The target is a DUF2507 domain-containing protein from Bacillaceae.

Target sequence: MSGEDNKEQTAGQYGYDLIRNDILRTILGGEHDRLLYWVGKKVARDNPLESVEELISFFQRAEWGQLQRLKEKRSEYIFELTGDWMGRKDRRCYQLEAGFLAETFEVWHEVTTAVTYTQKRNSTIFTVHFDRNDTVNVSD

Starting binder sequence: DDDITVKVERDGDDIKVTAELDPGERASTIIRLSGDDDYDFDKDAEIEVKAFEYGNYIFAQVSVYNDGDLEESAQKIIKKKKN

This is the structural model for those sequences.
């Protein structure tokens, strides 16, 4: 085991990664990825945001990484997420962030929304898919 | 709920993933792996495919590993048919 594979960590960052990567996988077991997507949507409901700028700030504050909008198309938006932990040894499951994005955009645009991602060497690309023929009621 | 059956067919950089939840309930998609001009599918690369459902969607995930290290992972959604 090499400590040099990890960026220098504060005690808080170590604790976050321990919960995010080890404890959650142990608790959630075989349903881990599916439940993280659901949890991400729940976290978004509990933390409503009003703009892409607030979304970027939330990602930084939550230690989820640096989020950047890449493209907006009629049926999809594309975001790039980067972070120092990303790479060949990245252990995070990004279903959490995907679910959060899905709920956030579903509320903003009032249409059924799903989010998928592609992991590359040092970034994760999220695609926000809008089903514009399937409107939703977002009343509180 | 653990009854998702996944069939995978490779054509170059395109991977066709077919997921079946129940007999006769089927959806498929094509996942293109490689966002890098130099990356070709290594013949010895390990490919992992996962599928799970959430709501009206099936998420299909394909991951490519070289020597145990993740090279690329991609997801597609498959919308379930309404009965």
């Amino acid at each position: 085991m090499s400590g040099e594979d990890n960026k220098e960590q504060t005690a808080g960052q170590y604790g976050y990664d321990l919960i995010r990567n080890d404890i959650l996988r142990t608790i959630l077991g075989g349903e881990h990825d599916r439940l993280l997507y659901w949890v991400g949507k729940k976290v978004a409901r509990d933390n409503p945001l009003e703009s892409v700028e607030e979304l970027i700030s939330f990602f930084q504050r939550a230690e989820w990484g640096q989020l950047q909008r890449l493209k907006e198309k009629r049926s999809e938006y594309i975001f790039e997420l980067t972070g120092d932990w990303m790479g060949r040894k990245d252990r995070r499951c990004y279903q959490l962030e995907a679910g959060f994005l899905a709920e956030t955009f579903e509320v903003w645009h009032e249409v059924t929304t799903a989010v998928t991602y592609t992991q590359k060497r040092n970034s994760t690309i999220f695609t926000v898919h809008f089903d514009r023929n399937d409107t939703v009621n977002v009343s509180d | 709920d653990d009854d998702i059956t996944v069939k995978v067919e490779r054509d170059g950089d395109d991977i066709k993933v077919t997921a079946e939840l129940d007999p006769g309930e089927r959806a498929s998609t094509i996942i293109r792996l490689s966002g890098d001009d130099d990356y070709d599918f290594d013949k010895d690369a390990e490919i992992e495919v996962k599928a799970f459902e959430y709501g009206n969607y099936i998420f299909a995930q394909v991951s490519v590993y070289n020597d145990g290290d993740l090279e690329e992972s991609a997801q597609k959604i498959i919308k379930k048919k309404k009965n």

Every structure and effect on binding described here is computed, not measured.

## Round 1: Tyr54Met

The binder's Tyr54, on strand 4, rests against the target's Tyr37, Trp38 and Lys41. Taken alone, Tyr54Met is predicted to bind about as tightly as the starting design and is not kept. Methionine still meets target Tyr37 and Trp38 and trades Lys41 for Arg34, so a ring seems dispensable here.

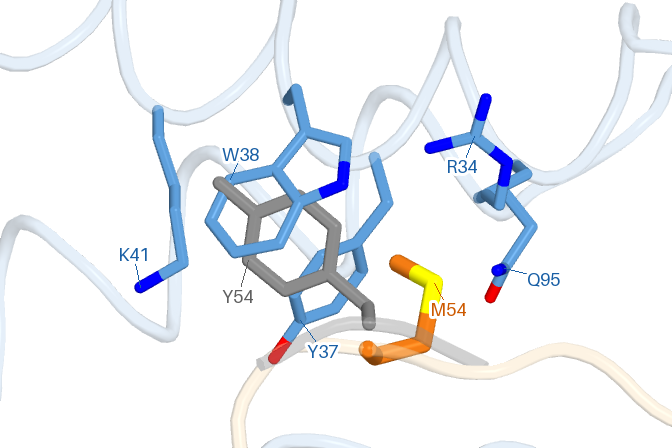
Tyr54Met, with the old side chain gray, the new one orange, and target residues including Tyr37 and Trp38 blue. These views use one predicted model apiece and draw its polar contacts as dashes; the text follows the consensus of the predictions, so the two can differ.

## Round 2: Tyr54Ile + Gln61Leu + Glu72Asp

Besides Tyr54, this round changes Gln61, which hydrogen-bonds to target Tyr117, and Glu72, which grazes target Thr118 and Gln119. The predicted verdict is an impaired binder, so the starting design stays. The modelled complex is too uncertain to show why.

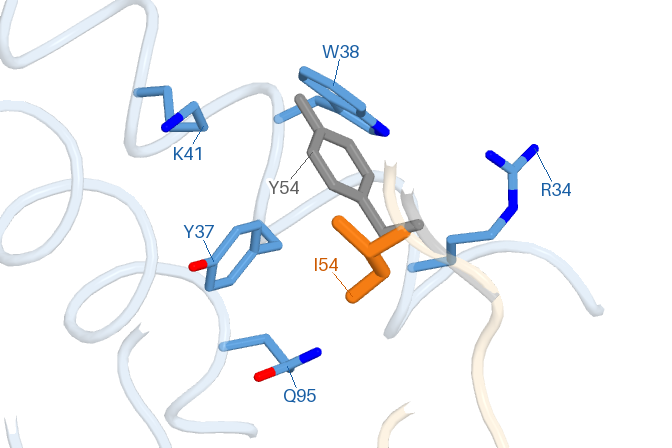
Tyr54Ile beside target Tyr37, Trp38 and Lys41.

## Round 3: Phe52Tyr + Ala74Ser + Gln75Asn

Phe52 lies against target Asp33, Arg34 and Gln95, and Ala74 skims target Tyr117 and Thr118. Gln75 hydrogen-bonds to target Gln95 and pairs backbones with Tyr117. This variant is computed to bind more weakly than the start and is dropped. It has no reliable placement; the shorter asparagine might miss Gln75's partners, but any of the mutations could be responsible.

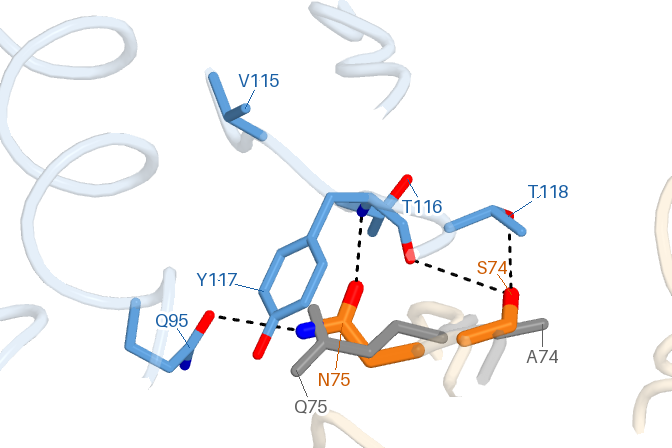
Gln75Asn + Ala74Ser with target Gln95, Thr116, Tyr117 and Thr118.

## Round 4: Glu72Ile

Glu72, on binder strand 6, only brushes target Thr118 and Gln119. In the model, Glu72Ile seems to help, and it becomes the best design so far. Isoleucine settles against target Thr118, and binder Glu71 gains a salt bridge to target Arg121. A branched, nonpolar side chain probably suits both the strand and threonine's methyl group.

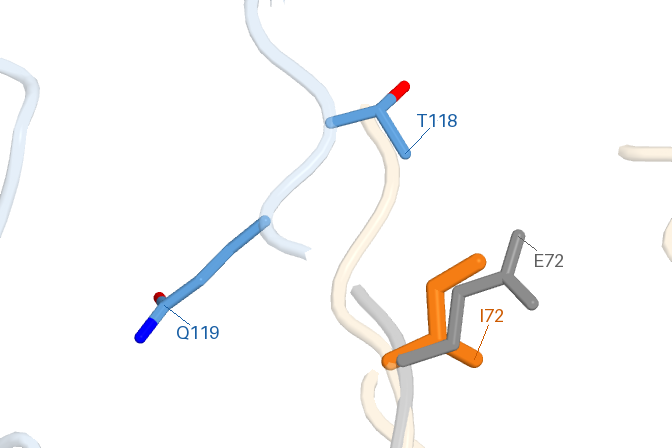
Glu72Ile with target Thr118 and Gln119.

## Round 5: Tyr54Arg + Leu70Glu

Tyr54 contacts target Tyr37, Trp38 and Lys41, while Leu70 leans on target Gln119. The variant is predicted to bind far less tightly than the best design so far and is discarded. No trustworthy pose emerges, though putting charges at two packing sites may be costly.

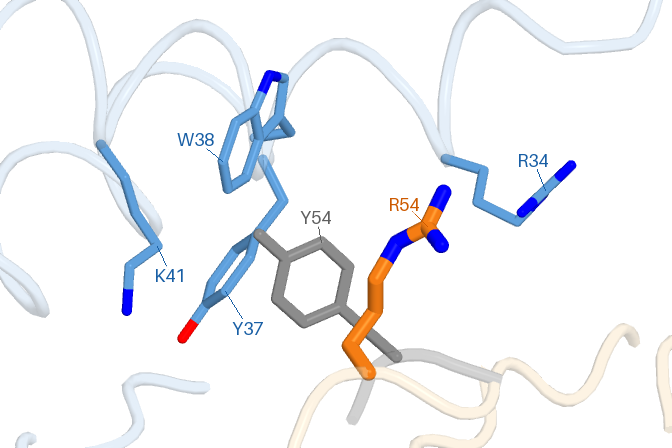
Tyr54Arg with target Arg34, Tyr37, Trp38 and Lys41.

## Round 6: Ile72Ser

Ile72 sits against target Thr118. The computed verdict on Ile72Ser is a weaker binder, so isoleucine stays. Serine only grazes target Gln119, and the salt bridge to target Arg121 disappears. New hydrogen bonds from neighboring binder residues apparently cannot make up for these losses.

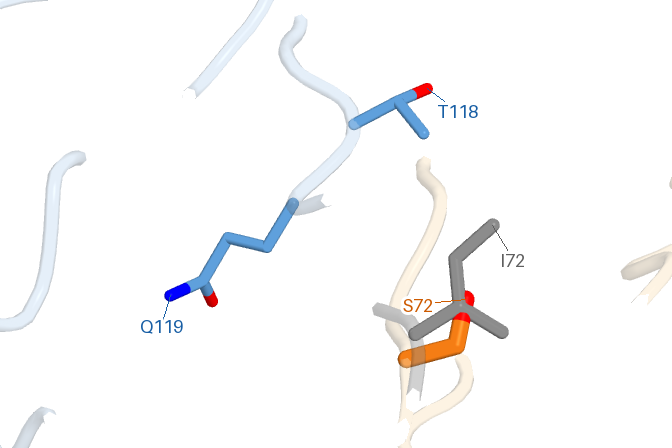
Ile72Ser with target Thr118 and Gln119.

## Round 7: Lys79Arg

Lys79, on strand 6, forms a salt bridge with target Asp131. The Lys79Arg binder is expected to bind about as strongly as the best design so far and is not adopted. Arginine makes the same bridge, suggesting that either positive side chain serves.

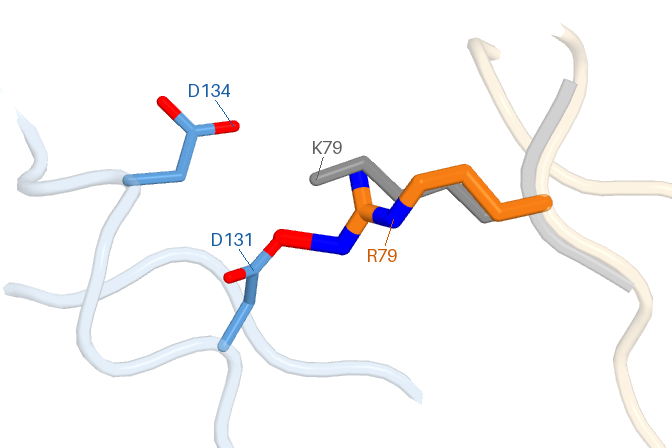
Lys79Arg with target Asp131 and Asp134.

## Round 8: Asp36Arg + Tyr54Met + Ile72Thr

The binder's loop residue Asp36 pairs with target Lys120, Tyr54 covers target Tyr37 and Trp38, and Ile72 meets target Thr118. Together the mutations seem to hurt predicted binding and are dropped. Arginine loses the salt bridge, and threonine swaps Thr118 packing for a hydrogen bond to the backbone of target Gln119. Tyr54Met alone was neutral, making these two the likelier causes.

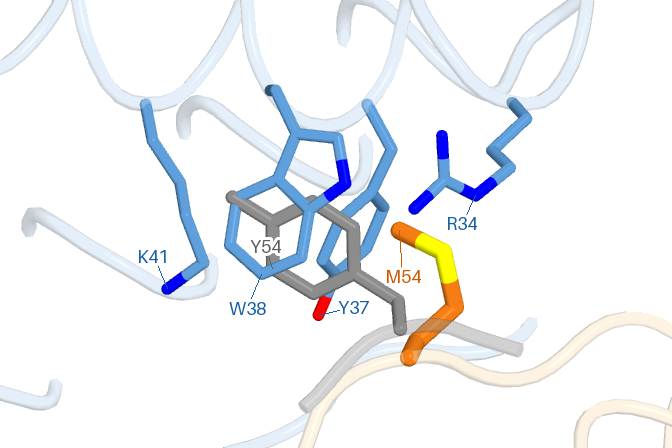
Tyr54Met with target Arg34, Tyr37, Trp38 and Lys41.

## Round 9: Phe52Trp

Phe52, on strand 4, currently touches target Arg34 and Gln95. Taken alone, Phe52Trp is predicted to bind less tightly, so phenylalanine stays. Tryptophan keeps both partners and adds target Asp33, so the contacts do not explain the loss.

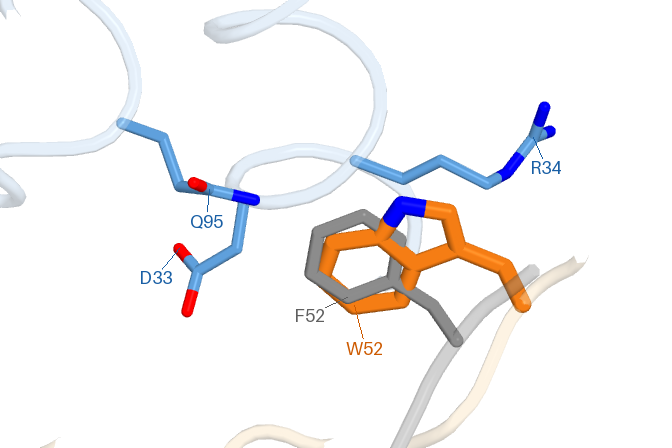
Phe52Trp with target Asp33, Arg34 and Gln95.

## Round 10: Tyr54Asp + Asp69Glu + Leu70Phe

Tyr54 lies on the target helix bearing Tyr37 and Trp38. Asp69 touches target Arg88 and bridges to Lys89, and Leu70 meets target Gln119. The modelled verdict is an equivalent binder, and nothing is carried forward. Asp54 loses target Trp38 but forms a salt bridge with Lys41, Glu69 makes only glancing contact, and Phe70 adds target Arg88. Gains and losses may cancel.

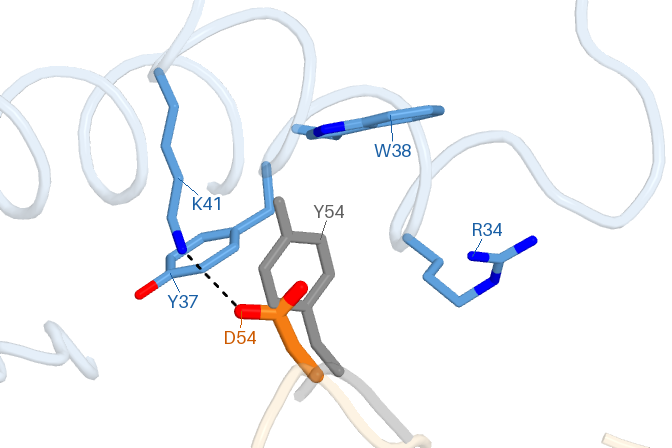
Tyr54Asp with target Tyr37, Trp38 and Lys41.

## Round 11: Asp1Ser + Asp69Glu + Ala74Lys

Asp1 has no lasting target contact, Asp69 engages target Arg88 and Lys89, and Ala74 rests on target Thr118. This variant is computed to bind more strongly and becomes the best design so far. Glu69 moves its salt bridge to target Arg88, Lys74 keeps the Thr118 contact, and Ser1 stays free. The longer side chains or the reduced negative charge may help, but no mutation is tested alone.

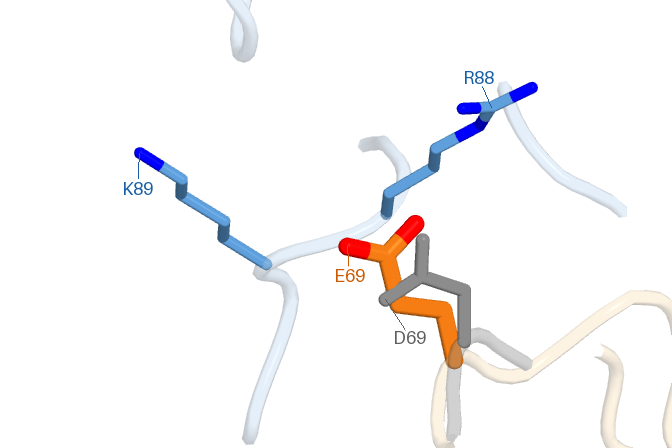
Asp69Glu with target Arg88 and Lys89.

## Round 12: Tyr54Ser + Leu70Phe + Ile77Leu

Tyr54 spans target Arg34, Tyr37, Trp38 and Lys41; Leu70 touches target Gln119; and Ile77 meets target Thr116 and His129. The change seems to do little to predicted binding and is not kept. Ser54 retains only Tyr37, while Phe70 adds target Arg88 and Leu77 adds target Ala114, possibly compensating.

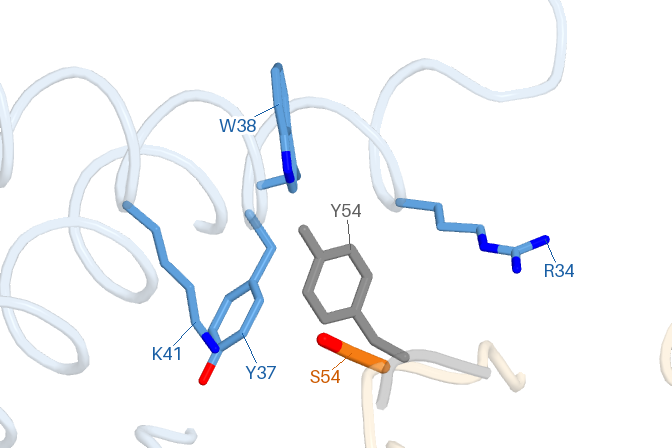
Tyr54Ser with target Arg34, Tyr37, Trp38 and Lys41.

## Round 13: Phe59His + Leu70Phe

Phe59, on strand 5, lies against target Tyr37 and Thr116, and Leu70 against target Gln119. The variant is predicted to bind more tightly than the best design so far and replaces it. His59 keeps both partners, while Phe70 adds packing and a backbone hydrogen bond with target Arg88. Binder Tyr54 leaves target Lys41 and hydrogen-bonds to target Gln95 and the Arg34 backbone. These bonds may explain the gain, though neither mutation can be credited separately.

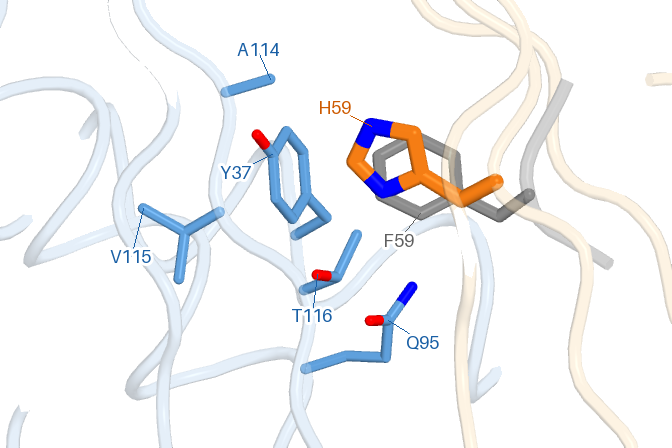
Phe59His with target Tyr37, Gln95 and Thr116.

## Round 14: Tyr54Trp + Asn56Tyr + Ile72Lys

Tyr54 hydrogen-bonds to target Arg34 and Gln95, the loop residue Asn56 has no steady partner, and Ile72 meets target Thr118. The predicted verdict is a greatly impaired binder, which is discarded. Trp54 still covers the helix but loses both hydrogen bonds, Lys72 loses Thr118, and Tyr56 finds no partner. Binder Phe52, His59 and Phe70 also shed contacts, suggesting a wider disturbance.

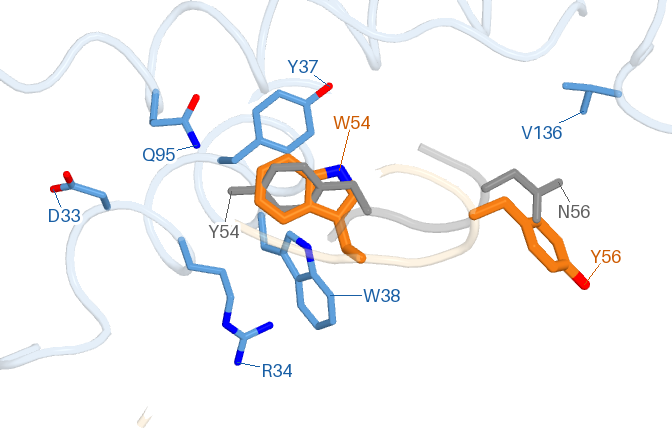
Tyr54Trp + Asn56Tyr with target Arg34, Tyr37, Trp38 and Val136.

## Round 15: Asn56Lys

Asn56 makes no consistent contact with the target. The Asn56Lys binder is expected to bind about as strongly as the best design so far and is not adopted. Lysine forms a salt bridge with target Asp134, while binder Tyr57 loses target Thr112. The bridge may be worth little, or the two effects may offset.

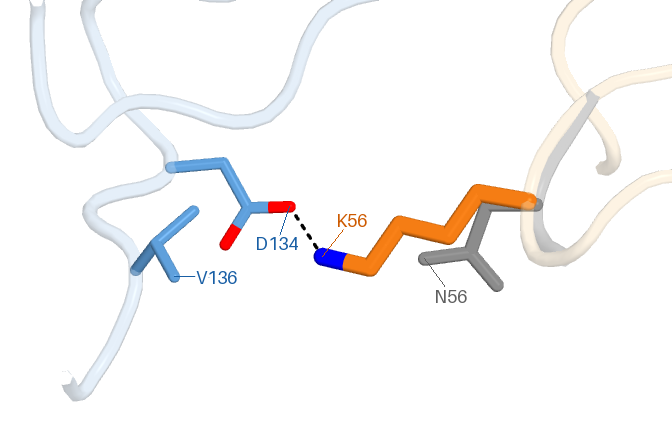
Asn56Lys with target Asp134 and Val136.

## Round 16: Phe52Arg + Lys74Pro

Phe52 lies against target Asp33, Arg34 and Gln95, and Lys74 against target Thr118. The change seems to hurt predicted binding badly and is dropped. Arg52 forms a salt bridge with target Asp33 but loses Gln95, and binder His59 loses target Thr116. Pro74 still touches Thr118, yet proline lacks a backbone NH and may strain strand 6. Either mutation could be responsible.

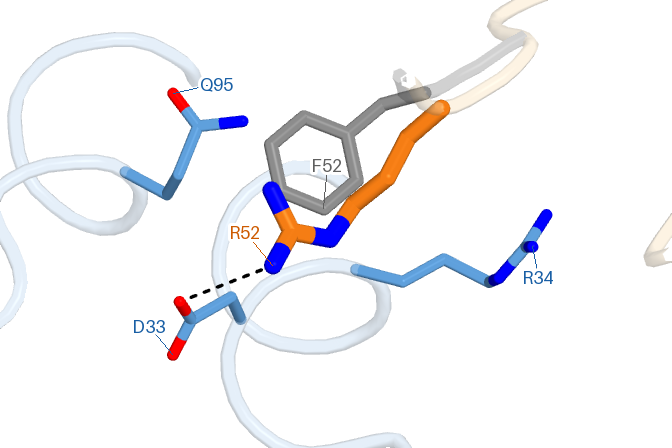
Phe52Arg with target Asp33, Arg34 and Gln95.

## The best design and what the target favors

The best design overall comes from round 13 and carries Asp1Ser + Phe59His + Asp69Glu + Leu70Phe + Glu72Ile + Ala74Lys. It is predicted to bind far better than the start, with a confidently modelled interface.

Final binder sequence: SDDITVKVERDGDDIKVTAELDPGERASTIIRLSGDDDYDFDKDAEIEVKAFEYGNYIHAQVSVYNDGEFEISKQKIIKKKKN

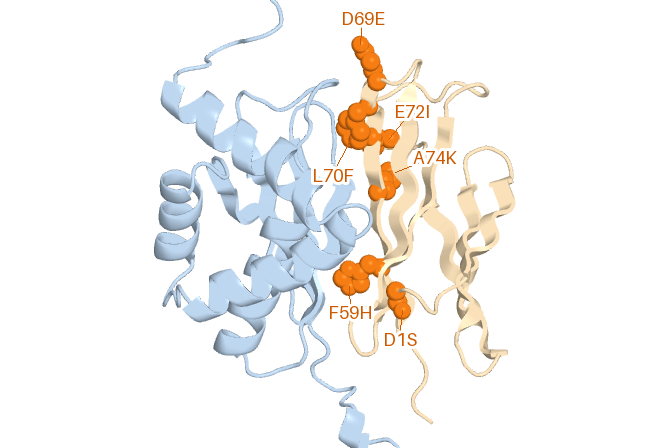
The final complex, with the target pale blue, the binder pale orange and the side chains that differ from the start as orange spheres.

The predictions favor a binder whose strand 6 pairs with the target's strand, through backbone bonds from Ser73 to target Gln119 and from Gln75 to target Tyr117. The clearest side-chain preference is nonpolar isoleucine at 72, against target Thr118. Around it, the favored design sets acidic residues at 69 and 71 against target Arg88 and Arg121, phenylalanine at 70 against target Arg88 and Gln119, an aliphatic residue at 77, and a positive charge at 79 for target Asp131. Lys74 and His59 belong to favorable combinations but are untested alone.

Against the target's helices, the predictions favor phenylalanine over tryptophan at binder position 52. Position 54 is more tolerant: tyrosine offers packing and hydrogen bonds, but methionine matches it in the starting design. The predictions argue against replacing Ile72 with a polar or charged residue. On evidence from combined mutations only, they also discourage proline in strand 6, shortening Gln75, and arginine at 52 or 54.